Engineer: This site on the protein-export chaperone SecB pairs an exposed strand edge with a greasy helical face bordered by charges. How does a nanobody satisfy backbone hydrogen bonds, hydrocarbon and charge all at once?

The target is: MARAKHASNKQIMIKKEIKAHIQIERIFLTKLEFETKNLRQGFDMKWRPKVGVEMTVSNTEIDDSEYEVSLEVKLDVALGSLDIFTVDVIQSGVFNVEDSPARQSILAAECPTILFPYAREAIDNVVIKATLPAIALAPINFREVVQRAMDENEPTVPRYTKPIVN

The starting nanobody is: EVQLVESGGGLVQPGGSLRLSCAASGYVSRANEIGWYRQAPGKGREFVAAIDRGGSTTYADSVKGRFTISRDNSKNTVYLQMNSLRAEDTAVYYCAATFKVGITLEYWGQGTQVTVSS

Analyst: Every structure and binding effect here is predicted by computer, with nothing measured at the bench. Numbering runs sequentially along each chain, without an antibody scheme.

Initially, the binder's CDR3 residues Thr104 and Glu106 pair their backbones with SecB's strand, while binder Ile103 and Leu105 pack between that strand and a helix. CDR1 meets the helix's far end.

Engineer: What does Phe99Trp + Leu105Phe + Tyr107His do to the binder?

Analyst: Phe99 rests on SecB's Ala149, Leu105 contacts its Val57, Val145 and Val146, and Tyr107 grazes its Gln104 and Ala108. The mutant underperforms badly in silico. Phe105 adds target Ala108 and His107 hydrogen-bonds to target Gln104, but Trp99 has no stable partner. The larger rings may fit poorly despite the added contacts.

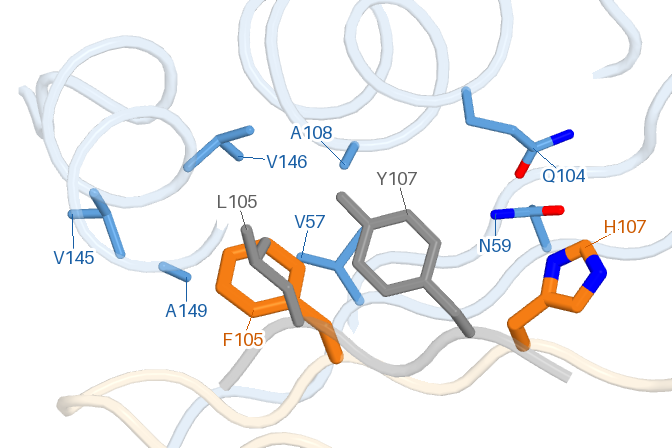
Leu105Phe + Tyr107His near SecB's Val57, Gln104 and Ala108, with old side chains gray, new ones orange and target residues blue. Dashes in these pictures mark polar contacts in a single prediction; a bond that most other predictions lack is treated as absent in the text.

Engineer: And Tyr27Asn + Gly54Leu?

Analyst: In CDR1, Tyr27 lies against SecB's Ala149 and Met150, while CDR2's Gly54 has no regular contact. This underperforms the starting design. The binder shifts, Asn27 loses the packing, and Leu54 merely brushes target Tyr160. A small amide probably cannot replace the ring's broad surface.

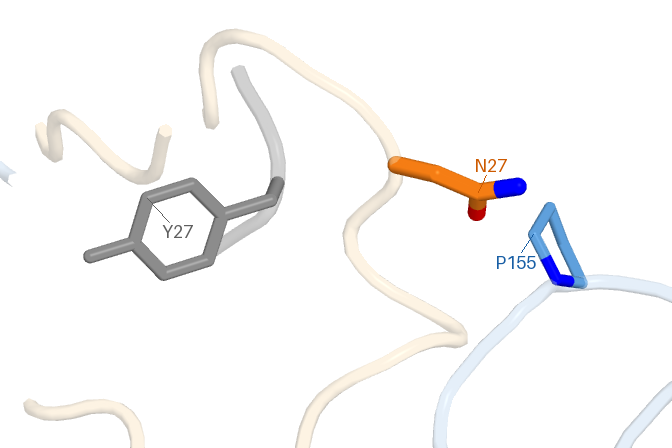
Tyr27Asn with SecB's Pro155, the old binder overlaid on the new pose.

Engineer: What about Tyr27Gln + Leu105Phe?

Analyst: Tyr27 covers SecB's Ala149 and Met150, and Leu105 its Val57, Val145 and Val146. The pair falls far short in silico. No reliable binding arrangement emerges, perhaps because two hydrophobic contact points are disturbed together.

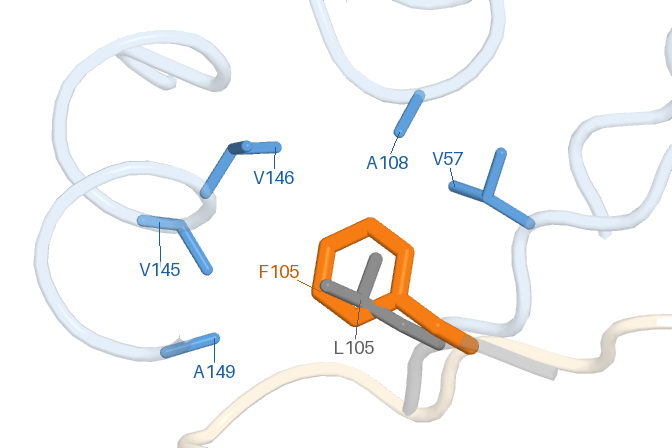
Leu105Phe with SecB's Val57, Val145 and Val146.

Engineer: How does Asn32Asp + Val101Asp + Gly102Ala fare?

Analyst: CDR3's Val101 touches SecB's Val145 and Ala149, with a backbone hydrogen bond to target Arg148. Asn32 and Gly102 lack stable partners. The mutant outperforms the start in silico and becomes the working design. Asp101 keeps target Val145 and forms a salt bridge with Arg148, and Ala102 skims both. Asp32 stays unengaged, while binder Leu105 loses target Val57. Pairing opposite charges is the likeliest benefit, though no swap is isolated.

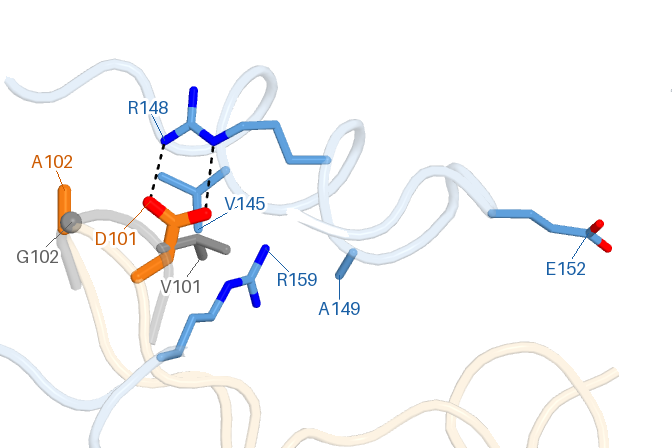
Val101Asp + Gly102Ala with SecB's Val145, Arg148 and Ala149.

Engineer: From there, Arg30Ile + Arg53Lys + Phe99Ile?

Analyst: Arg30 hydrogen-bonds to the backbone of SecB's Met150 and leans on its Glu152. Arg53 grazes target Glu154, and Phe99 covers target Ala149. This greatly underperforms the working design, with no dependable placement. Isoleucine offers neither arginine's side-chain hydrogen bonds nor phenylalanine's flat face, and either loss could matter.

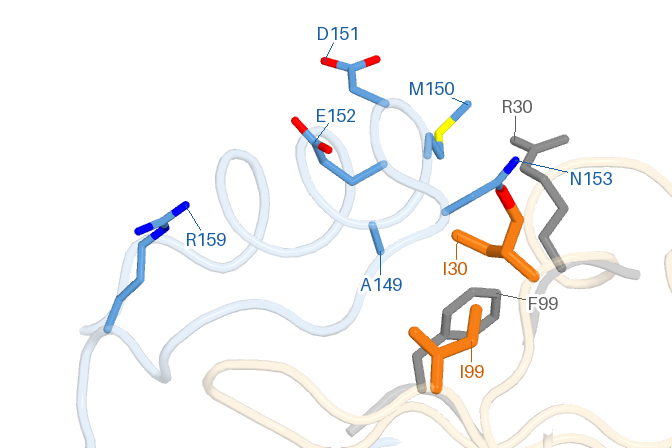
Arg30Ile + Phe99Ile with SecB's Ala149, Met150 and Glu152.

Engineer: What happens with Tyr27Arg + Phe99Trp + Ile103Leu?

Analyst: Tyr27 and Phe99 share SecB's Ala149, Tyr27 also meets its Met150, and Ile103 nestles among its Met55, Ile140, Phe142 and Val145. In silico, the mutant underperforms by a wide margin. Its position is uncertain, and adding charge while reshaping two hydrophobic side chains plausibly spoils the fit.

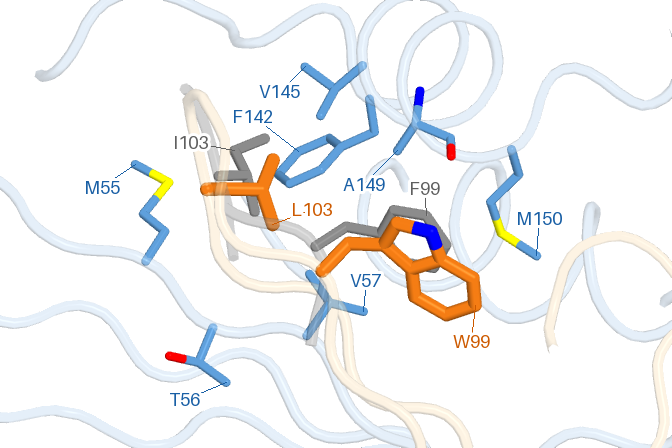
Ile103Leu + Phe99Trp with SecB's Met55, Phe142 and Ala149.

Engineer: And Glu33Asp + Asp101Leu?

Analyst: Glu33 has no lasting contact, while Asp101 touches SecB's Val145 and pairs with its Arg148. The mutant underperforms severely. Asp33 remains unengaged, and Leu101 lies on target Val145 and Ala149 without the salt bridge. That suggests hydrophobic contact is a poor substitute for charge here.

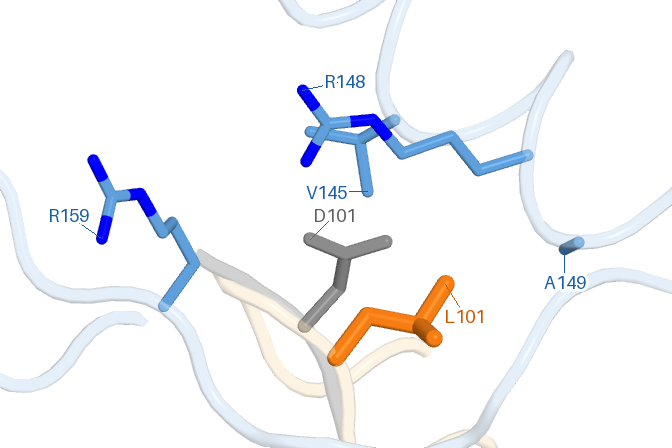
Asp101Leu with SecB's Val145, Arg148 and Ala149.

Engineer: What of Tyr27Phe + Asp101His + Tyr107Val?

Analyst: Tyr27 contacts SecB's Ala149 and Met150, Asp101 its Val145 and Arg148, and Tyr107, faintly, its Gln104 and Ala108. This one underperforms in silico. In a shifted pose, Phe27 meets target Gln104, Val146 and Met150, His101 hydrogen-bonds to target Glu152 and Asn153, and Val107 touches target Gln104. These apparently fail to repay the lost salt bridge and binder Phe99's lost packing.

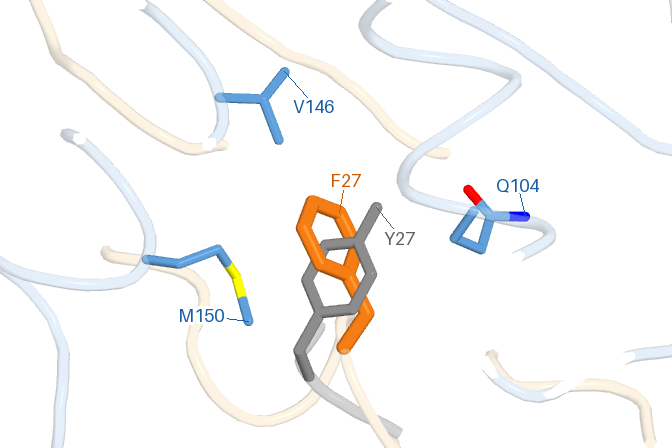
Tyr27Phe with SecB's Gln104, Val146 and Met150, the old binder overlaid on the new pose.

Engineer: How about Arg30Lys + Asp101Tyr?

Analyst: Arg30 engages SecB's Met150 and Glu152, and Asp101 its Val145 and Arg148. Computed performance drops steeply. Lys30 finds no consistent partner, and Tyr101 settles on target Ala149, which binder Tyr27 and Phe99 both leave. The missing salt bridge probably hurts, and positive charge alone seems insufficient to preserve Arg30's contacts.

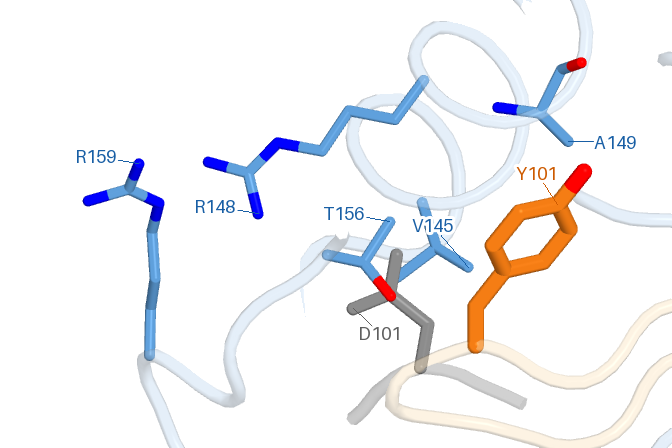
Asp101Tyr with SecB's Val145, Arg148 and Ala149.

Engineer: And Leu105Phe + Tyr107Lys?

Analyst: Leu105 sits on SecB's Val145 and Val146, and Tyr107 skims its Gln104 and Ala108. The mutant underperforms the working design. Phe105 adds target Val57 and Ala108, Lys107 hydrogen-bonds to target Asn59 and Gln104, and backbone pairing extends. However, the binder shifts, its Tyr27 and Phe99 leave target Ala149, and its Asp101 leaves target Val145. Gains along the strand seem to come at the helix's expense.

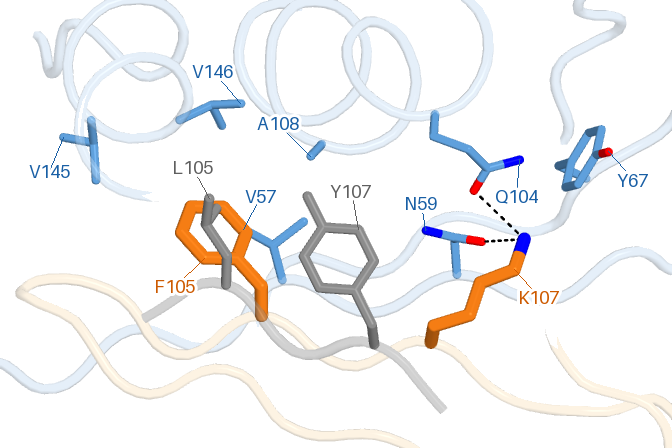
Leu105Phe + Tyr107Lys with SecB's Val57, Asn59, Gln104 and Val146.

Engineer: What does Asp101Tyr + Leu105Met + Glu106Lys give?

Analyst: Asp101 pairs with SecB's Arg148, Leu105 covers its Val145 and Val146, and Glu106 touches its Thr56 while bonding backbone to backbone with its Val57. The combination heavily underperforms in silico and yields no trustworthy pose. Removing two acids, including the salt-bridge partner, may be responsible, though methionine could contribute.

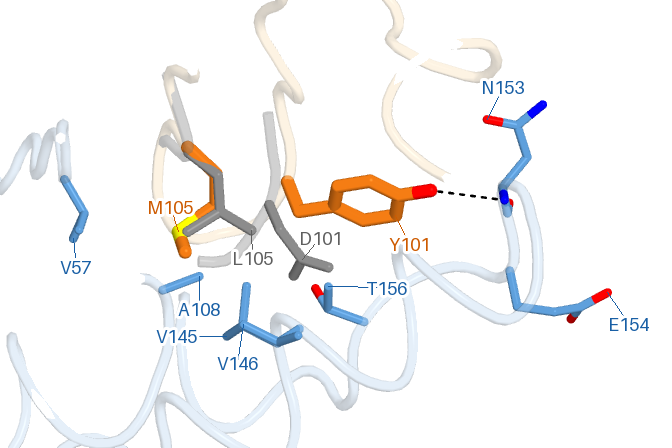
Asp101Tyr + Leu105Met with SecB's Val57, Val145 and Val146.

Engineer: And Tyr27Ile + Ile103Trp?

Analyst: Tyr27 lies on SecB's Ala149 and Met150, and Ile103 among its Met55, Ile140, Phe142 and Val145. This lands far below the working design, without a credible binding arrangement. Tryptophan may be too bulky for that space, and isoleucine may not match tyrosine's shape.

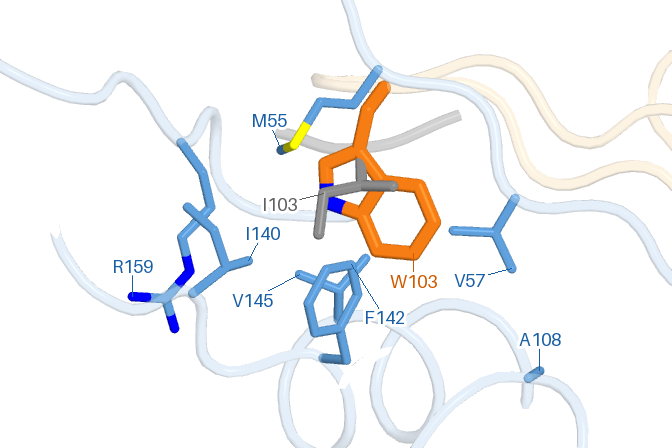
Ile103Trp with SecB's Met55, Ile140, Phe142 and Val145.

Engineer: What about Arg53Ser + Lys100Tyr?

Analyst: CDR2's Arg53 just reaches SecB's Glu154, and CDR3's Lys100 has no stable partner. In silico this outperforms the working design, so both swaps carry forward. Neither new residue holds a steady contact in this mutant, so the contacts leave the gain unexplained.

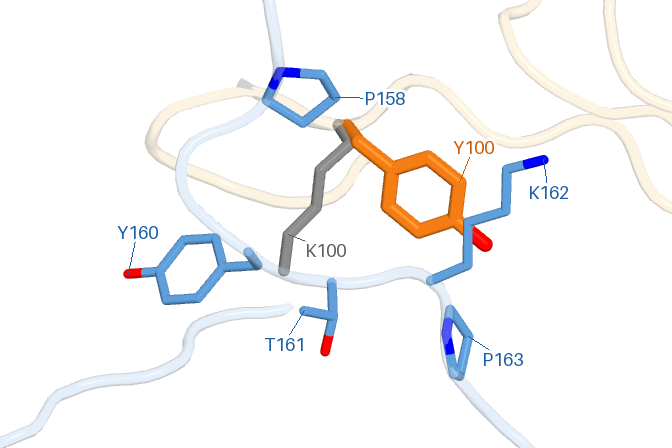
Lys100Tyr with SecB's Pro158, Tyr160 and Thr161.

Engineer: How does Thr98Lys + Ala102Ser do?

Analyst: Within CDR3, Thr98 makes no regular contact, and Ala102 brushes SecB's Arg148, Arg159 and Tyr160. The mutant outperforms in silico and becomes the working design. Lys98 is unengaged, Ser102 grazes target Val145 and Arg148, and binder Ile103 loses target Ile140. These contacts offer no clear reason.

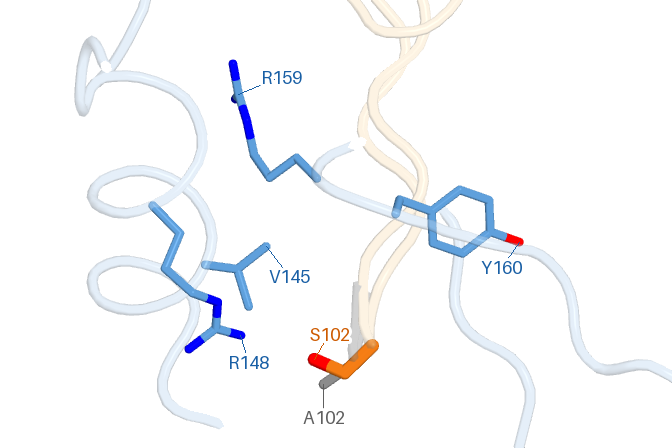
Ala102Ser with SecB's Val145, Arg148, Arg159 and Tyr160.

Engineer: And Arg30His + Asp101Ala?

Analyst: Arg30 meets SecB's Met150 backbone and Glu152, and Asp101 its Val145 and Arg148. The pair underperforms sharply in silico. The pose shifts, His30 moves to target Asn153 and Pro155, and Ala101 only skims target Val145. Binder Tyr27 and Phe99 leave target Ala149, suggesting that the replaced polar contacts help position these rings.

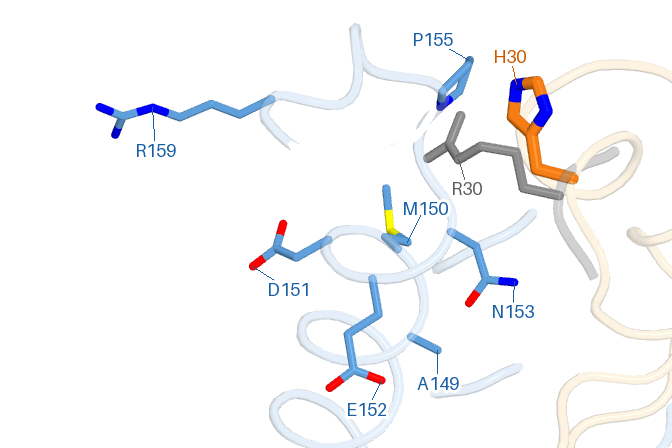
Arg30His with SecB's Met150, Glu152, Asn153 and Pro155.

Engineer: Which design comes out best overall?

Analyst: The one carrying Asn32Asp + Arg53Ser + Thr98Lys + Lys100Tyr + Val101Asp + Gly102Ser. It far outperforms the start in silico, with a confidently predicted interface in which binder Tyr100 now rests against SecB's Tyr160.

Its sequence is: EVQLVESGGGLVQPGGSLRLSCAASGYVSRADEIGWYRQAPGKGREFVAAIDSGGSTTYADSVKGRFTISRDNSKNTVYLQMNSLRAEDTAVYYCAAKFYDSITLEYWGQGTQVTVSS

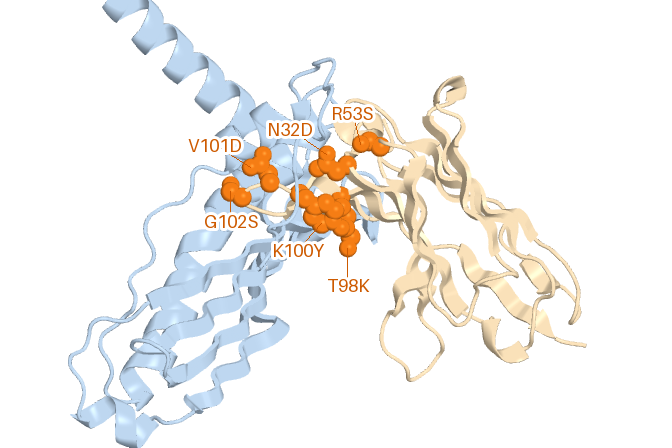
The whole final complex, with SecB pale blue, the binder pale orange and side chains that differ from the start as orange spheres.

Engineer: So what does this target want from a binder?

Analyst: The predictions favor backbone pairing from binder Thr104, Glu106 and framework Trp108 to SecB's Met55, Val57 and Asn59. Beside it, they favor branched aliphatic side chains, Ile103 and Leu105, on the hydrophobic patch around target Val145, and an acid at binder position 101 facing target Arg148. Binder Tyr27 and Phe99 supply aromatic cover for target Ala149, while binder Arg30 hydrogen-bonds to the helix end at target Met150.

They disfavor mutants that remove the acid, replace Tyr27, Arg30 or Phe99, or put large rings at binder positions 103 and 105, although the swaps come in groups and individual blame is inferred. The computed gains preserve that hydrophobic core while adding a charge pair at its rim or changing lightly engaged loop positions. Avoid extra contacts that pull the binder out of place on the helix.